Engineer: What is the target?

Analyst: A nucleotidyltransferase from Blastocatellia, possibly just one domain of it. The site is a largely helical, hydrophobic surface with polar edges.

Engineer: The target sequence is: MEKTLRVLNRMVKDGVIERYAIGGAVAAIFYVEPINTNDLDIFFHVQDPSAGLDILAPLYEYLGYLGYKGQGEAIDIEGWPVQFLPVFNPLLEEAVEQAKEVRFQRTKTNVMQAEHLVAIMLRQA

The starting minibinder is: HPFTKEDKKALKTIKKYTKKLRKLQDEAMEGMEDEDGGGVSYEEVFEAYEKARNAVKNFKKRRKAAQ

A model of the two together, with the target as the first chain:
């Protein structure tokens, strides 16, 4: 997982994404995960969300440059299937903004709080 | 649609398990900082998450049927 998080943090550093947070089941069990059996759901936003119809294309191009293949639901990044989920509503924006910064080994990341995980479930169709 | 008695009970259950999940996450995070581990197991955290998720699912199913 740490290598995967380092790639995500490089995407932020290189300006491919502005900010991200881990959501879904992995966010719930992040601190106690004994086995990687879940997709890593990455909720993100970019500096200019109005820039075009395909927010994901720049991400896939960047990851392809780094040697990571994949399209559709998930991309395998350093042994983890990662699903990139753009934020489109104020609840998701708040969830990413207020995500808790935590350390996994020597790498910092952002993890969604329990209240946002549940609120997102309530709001989804 | 106004909330029924069952709806209010379901929302209370959702709130209960959300609070439990948050408490367990906080304890587990503190355990990562301390090598003692905090005593929080995967099973405890996953159970709280699943109970919250199932309570949400059941609530939404009832609300959809009432509309």
């Amino acid at each position: 997982m740490e290598k995967t998080l380092r790639v995500l943090n490089r995407m932020v550093k290189d300006g491919v994404i502005e900010r991200y947070a881990i959501g879904g089941a992995v966010a719930a069990i992040f601190y106690v995960e004994p086995i990687n059996t879940n997709d890593l759901d990455i909720f993100f936003h970019v500096q200019d969300p109005s820039a075009g119809l395909d927010i994901l294309a720049p991400l896939y191009e960047y990851l392809g440059y780094l040697g990571y293949k994949g399209q559709g639901e998930a991309i395998d990044i350093e042994g983890w299937p990662v699903q990139f989920l753009p934020v489109f509503n104020p609840l998701l924006e708040e969830a990413v903004e207020q995500a808790k910064e935590v350390r996994f080994q020597r790498t910092k990341t952002n993890v969604m709080q329990a209240e946002h995980l549940v609120a997102i479930m309530l709001r989804q169709a | 649609h106004p909330f029924t008695k069952e709806d209010k009970k379901a929302l209370k259950t959702i709130k209960k398990y959300t609070k439990k999940l948050r408490k367990l996450q906080d304890e587990a995070m503190e355990g990562m900082e301390d090598e003692d581990g905090g005593g929080v197991s995967y099973e405890e955290v996953f159970e709280a998450y699943e109970k919250a998720r199932n309570a949400v699912k059941n609530f939404k199913k009832r609300r959809k049927a009432a509309q």

How do they meet?

Analyst: The binder's first helix lies against target Tyr31, Ala114 and Glu115, and its second against Ile29, Val32, Met121 and Leu122. Every structure and outcome here comes from computer prediction, not measurement.

Engineer: Are the binder swaps Arg22→Tyr and Val45→Ile likely to hurt the interaction?

Analyst: Yes, they likely hurt it badly. Arg22 forms a salt bridge with target Glu115, and Val45 rests on target Ile29 and Val32. The mutant has no reliable placement. Tyrosine cannot supply the positive charge, a plausible cause, though isoleucine may contribute.

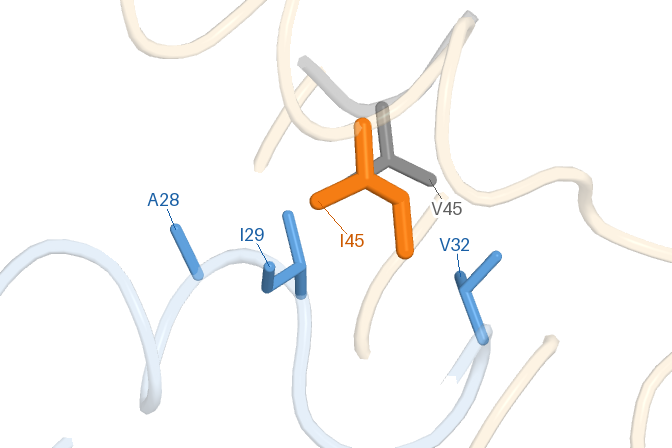
Binder Val45→Ile near target Ala28, Ile29 and Val32, with the old side chain gray, the new one orange and target residues blue. Here and below, any dashes link polar atoms that lie close in one sampled model; a bond that most other predictions lack is treated as absent in the text.

Engineer: Would Arg22→Lys with Tyr49→Arg hurt how the binder sticks?

Analyst: Yes, it's predicted to hurt greatly. Lysine keeps the charge facing Glu115, but position 49, in the second helix, loses an aromatic ring lying on target Gly24, Ala25, Ala28 and Met121. Burying arginine on that nonpolar patch could explain why no convincing complex emerges.

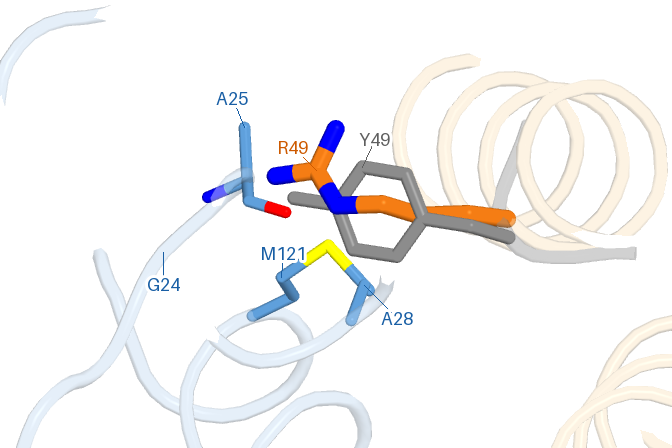
Tyr49→Arg beside target Gly24, Ala25, Ala28 and Met121.

Engineer: Is Ala28→Arg with Ser41→Asn an improvement over the baseline?

Analyst: No, it's a large predicted step backward. The binder's Ala28 sits against target Tyr31, while Ser41, in the loop, only grazes Val32. The mutant's position is uncertain, but arginine may be too big for alanine's space.

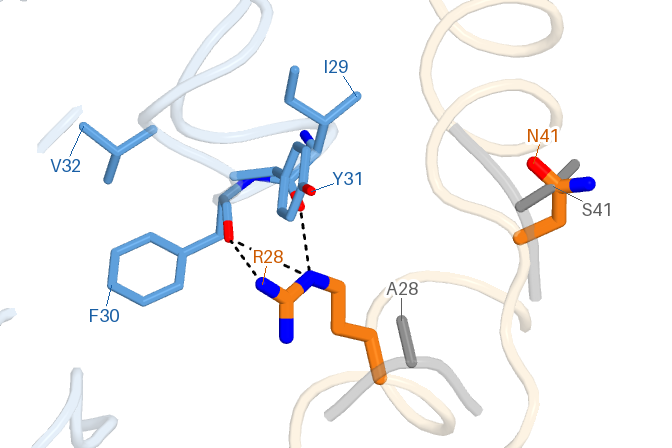
Ala28→Arg and Ser41→Asn with target Ile29, Phe30, Tyr31 and Val32.

Engineer: I'm worried Asp26→Ser with Met29→His might wreck binding. Should I be?

Analyst: No, the pair is predicted to enhance it, and becomes the baseline. In the first helix, Asp26 brushes target Lys100, whereas serine has no lasting contact. Met29 touches Tyr31 and Lys100; histidine keeps Tyr31, whose ring may favor another ring.

Elsewhere, binder Thr18 gains target Ala114, Gln25 moves a hydrogen bond from the backbone of target Ala114 to that of Ala28, and Phe46 slips away from Ile29. Neither swap can take the credit alone.

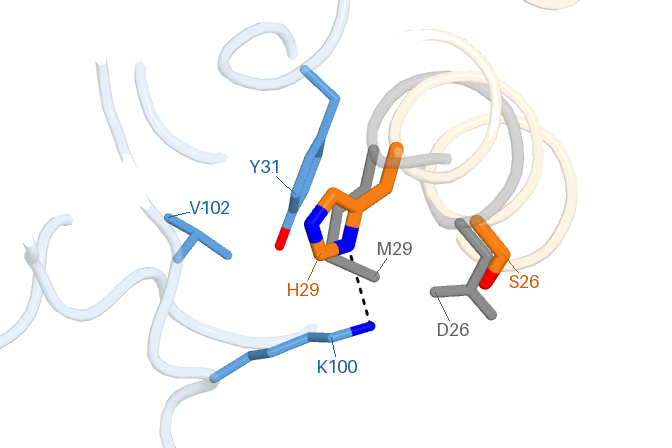
Met29→His and Asp26→Ser near target Tyr31, Lys100 and Val102.

Engineer: How does binding shift, if at all, with Ala28→Leu and Arg53→Met?

Analyst: It shifts sharply downward in the prediction, leaving no dependable pose. Leucine may crowd target Tyr31 where alanine fits. Arg53, in the second helix, leans on target Met121, and losing its charged tip could also matter.

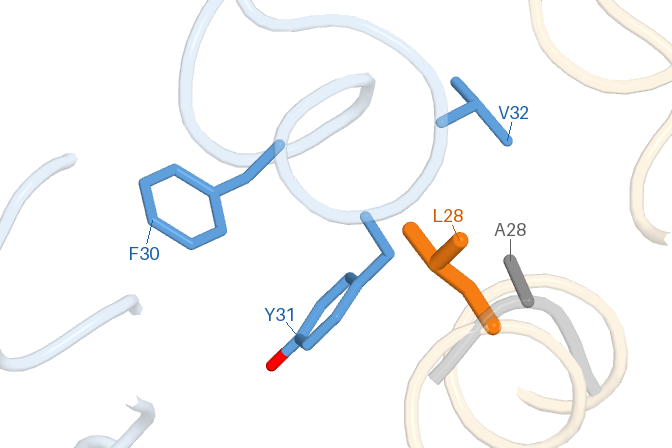
Ala28→Leu laid onto the earlier design's pose, by target Phe30, Tyr31 and Val32.

Engineer: Suppose Leu21→His and Gln25→Phe are present. Is this a poorer binder?

Analyst: Yes, a much poorer one is predicted, without a settled docking position. In the first helix, Leu21 covers target Ala114, while Gln25 touches Tyr31 and hydrogen-bonds to the target backbone at Ala27 and Ala28. Phenylalanine cannot make those bonds, and histidine brings polarity to a greasy contact.

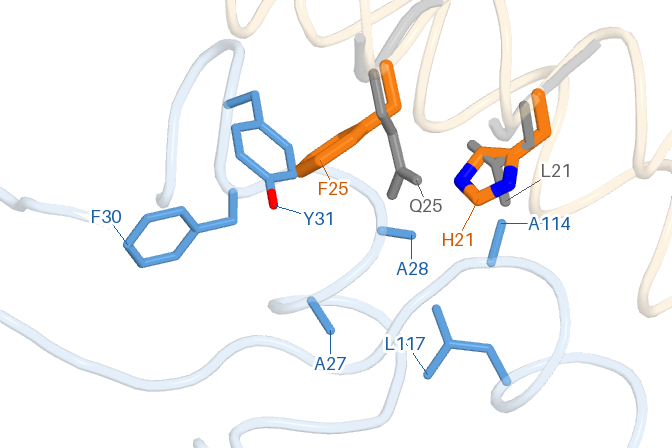
Gln25→Phe and Leu21→His laid onto the earlier design's pose, near target Ala27, Ala28, Tyr31 and Ala114.

Engineer: Are Leu21→Tyr and Gln25→Trp likely to hurt the interaction?

Analyst: Yes, they likely hurt it severely. The model cannot place this mutant with confidence. Large rings replace the leucine on Ala114 and the amide that reaches the target backbone, so crowding and lost hydrogen bonds are both plausible.

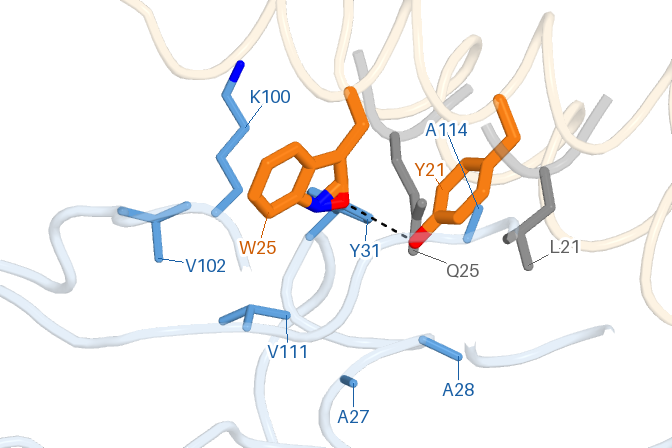
Gln25→Trp and Leu21→Tyr near target Ala27, Ala28, Tyr31 and Ala114.

Engineer: Would Phe46→Leu with Ala52→Asn hurt how it sticks?

Analyst: Yes, it's predicted to hurt a lot, and no clear binding mode remains. These second-helix residues only skim the target, Phe46 at Ile29 and Ala52 at Val118, so the contacts don't explain the loss. Asparagine might sit poorly in a helix beside a nonpolar surface.

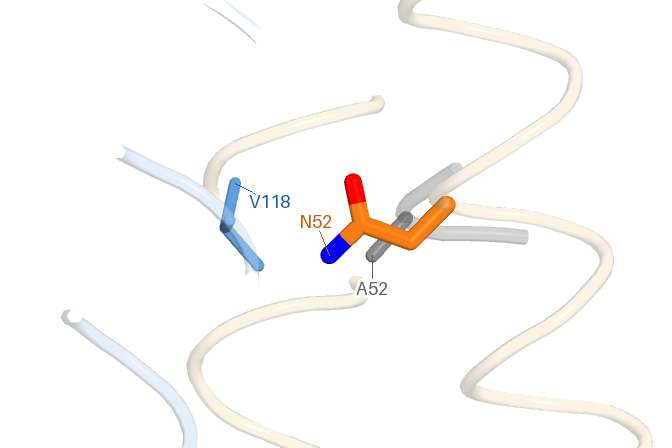
Ala52→Asn beside target Val118.

Engineer: Is Gln25→Val with Ala52→Val an improvement?

Analyst: No, it's a big predicted step backward, with no trustworthy pose. Valine at 25 cannot hydrogen-bond through its side chain to target Ala27 or Ala28, while valine at 52 adds bulk near Val118. With both smaller and larger replacements for Gln25 in poor mutants, I suspect its amide matters.

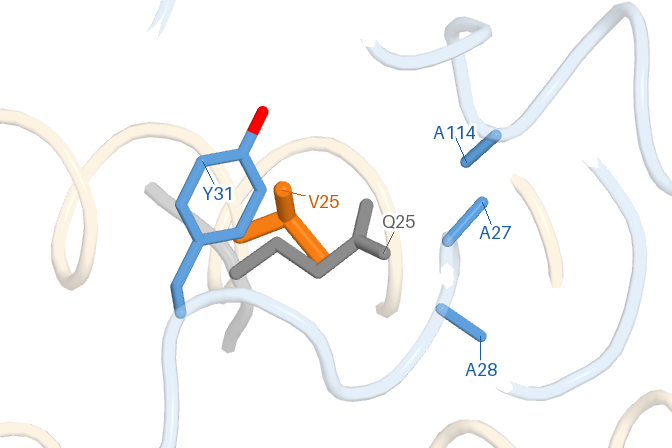
Gln25→Val with target Ala27, Ala28, Tyr31 and Ala114.

Engineer: Should I worry that His29→Met with Tyr42→Leu might wreck binding?

Analyst: Yes, binding is predicted to worsen greatly, and the placement becomes unreliable. Methionine on target Tyr31 already works in the starting design, so suspicion falls on position 42 in the second helix. Leucine may cover target Ile29 and Val32 less well than tyrosine's broad ring.

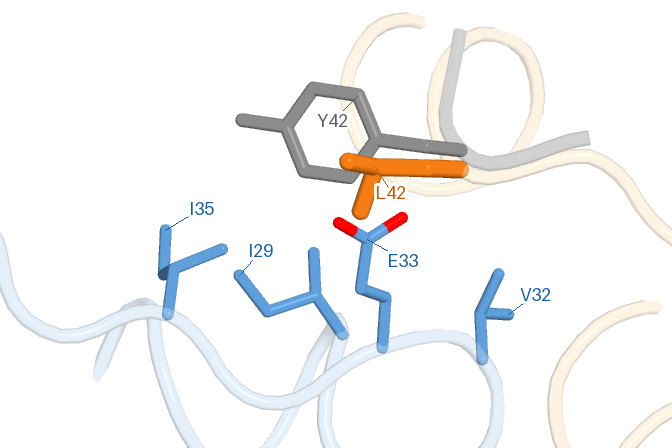
Tyr42→Leu near target Ile29, Val32, Glu33 and Ile35.

Engineer: How does binding shift with Val45→Leu and Tyr49→Trp?

Analyst: It shifts upward in the prediction, and this mutant becomes the baseline. Leu45 keeps valine's contacts with target Ile29 and Val32. Trp49 retains target Ala25, Ala28 and Met121 and also reaches Leu117, while binder Phe46 settles back onto Ile29. The larger side chains probably fill this hydrophobic surface better, though their shares can't be separated.

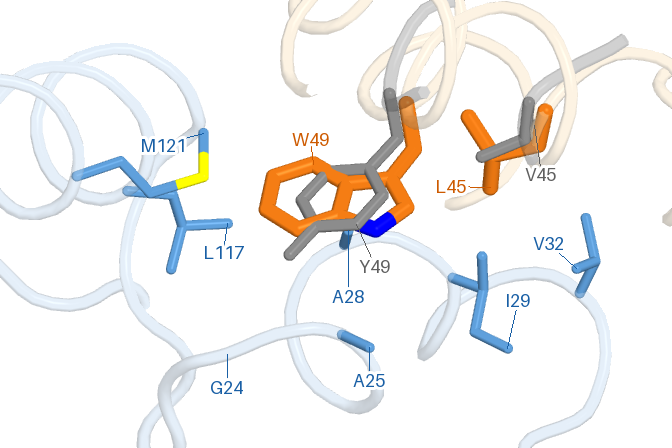
Tyr49→Trp and Val45→Leu against target Ala25, Ala28, Ile29, Val32, Leu117 and Met121.

Engineer: Suppose Phe46→Met and Ala52→Val are present. Is it a poorer binder?

Analyst: No, it's predicted to be about as good as before, so the baseline stays. Methionine takes over phenylalanine's contact with target Ile29, valine presses on Val118 where alanine hardly reaches, and binder Lys60 picks up Leu122. More contact brings no evident gain. Tolerating Val52 here points toward Gln25→Val as the earlier problem, although the baseline differs.

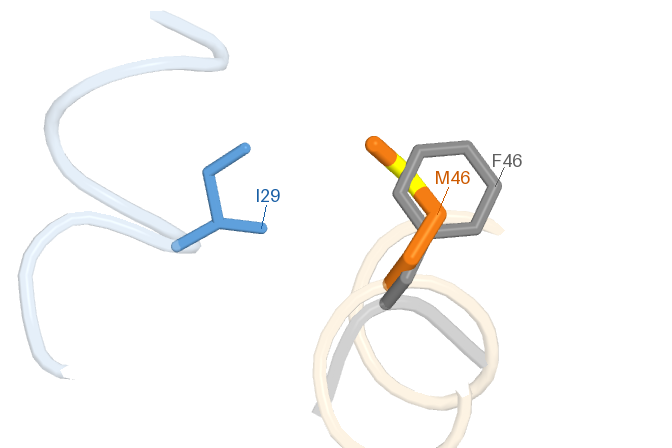
Phe46→Met beside target Ile29.

Engineer: Are Arg53→Lys and Phe59→Ala likely to hurt the interaction?

Analyst: Yes, they likely hurt it heavily. Late in the second helix, Arg53 lies on target Met121 and Phe59 on Leu122. The mutant lacks a credible pose. Lysine preserves the charge, but alanine strips away the ring, probably the more disruptive change.

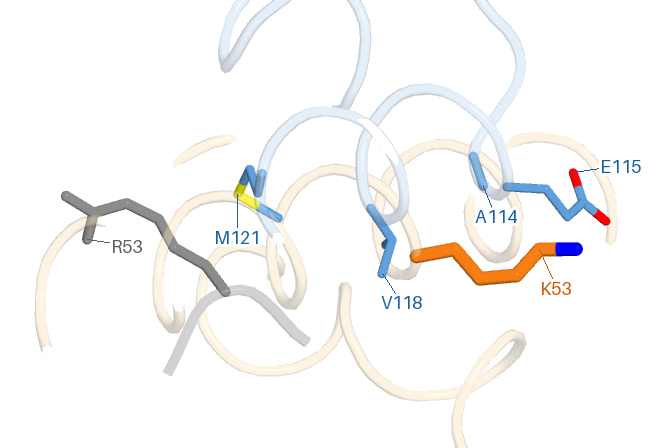
Arg53→Lys laid onto the earlier design's pose, near target Glu115, Val118 and Met121.

Engineer: Would Leu11→Phe with Met32→Glu hurt how it sticks?

Analyst: Yes, it's predicted to hurt substantially, with no firm placement. Met32, in the first helix, lies on target Tyr31, and glutamate's negative charge probably suits that aromatic face poorly. Leu11 has no consistent target contact, but a ring there could disturb the binder's own packing.

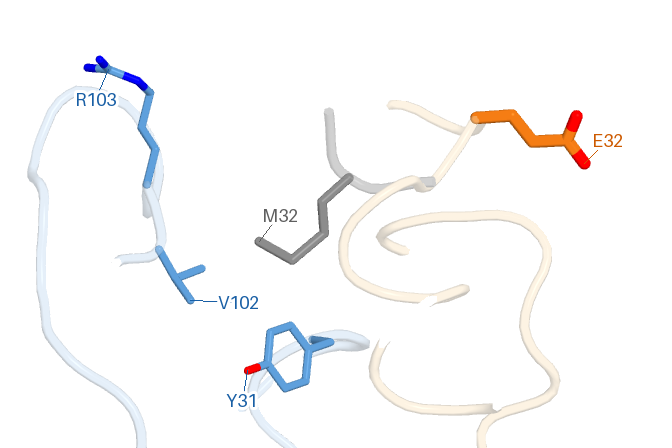
Met32→Glu laid onto the earlier design's pose, near target Tyr31, Val102 and Arg103.

Engineer: Is Tyr42→Met with Phe59→Met an improvement?

Analyst: No, it's a major predicted step backward, and the complex is poorly defined. The swaps remove rings from both ends of the second helix, over target Ile29 and Val32 and over Leu122. Methionine is hydrophobic, so flat, rigid shape may matter at one or both positions.

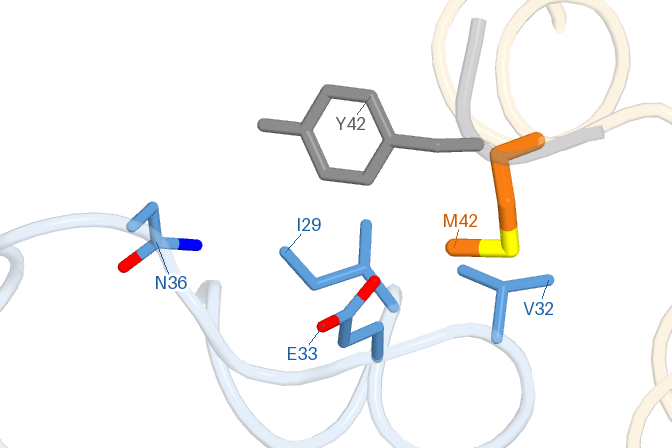
Tyr42→Met laid onto the earlier design's pose, near target Ile29, Val32, Glu33 and Asn36.

Engineer: I'm worried about Leu21→Pro with Arg53→Asn. Should I be?

Analyst: Yes, binding is predicted to worsen drastically, and the baseline stands. No believable pose appears. Proline replaces the leucine on target Ala114 and probably distorts the first helix, while asparagine may be too short to lie along Met121 as arginine does.

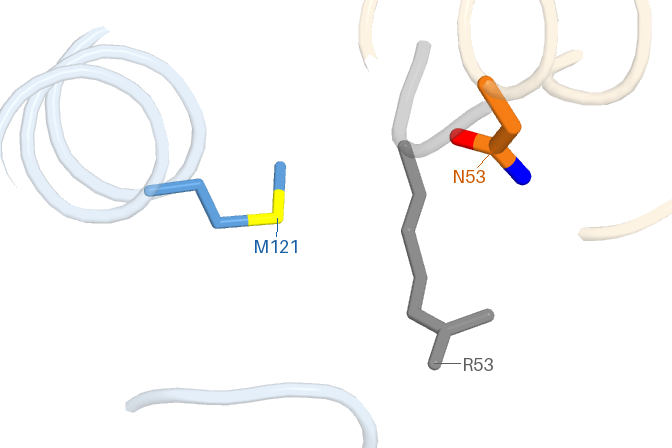
Arg53→Asn laid onto the earlier design's pose, beside target Met121.

Engineer: Which design is best overall?

Analyst: The one carrying Asp26→Ser, Met29→His, Val45→Leu and Tyr49→Trp: HPFTKEDKKALKTIKKYTKKLRKLQSEAHEGMEDEDGGGVSYEELFEAWEKARNAVKNFKKRRKAAQ

It is predicted to bind far better than the start, with a confident interface. In its final model, His29 also touches target Val102 and Lys100, hydrogen-bonding to the latter.

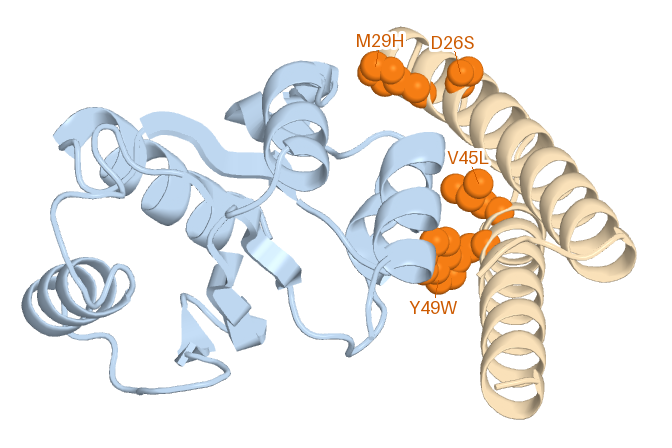
The whole final complex, with the target pale blue, the binder pale orange and side chains that differ from the start as orange spheres.

Engineer: What does this target want from a binder?

Analyst: The predictions favor broad hydrophobic coverage from the second helix: Trp49 over target Ala25, Ala28, Leu117 and Met121, Tyr42 and Leu45 over Ile29 and Val32, and Val56 and Phe59 at Leu122. Arg53 lays its long side chain on Met121, and positions 46 and 52 allow some nonpolar variation.

In the first helix, they favor Leu21 on target Ala114, and a small Ala28 with His29 and Met32 around Tyr31. Polar anchors complete the interface: Arg22 pairs with Glu115, while Gln25 and the second helix's Lys60 hydrogen-bond to the target backbone.

They disfavor bulk at 28, rings or proline at 21, charge at 32 or 49, and losing Gln25's amide or the rings at 42 and 59. Since every mutant carries paired swaps, each single-position preference remains an inference.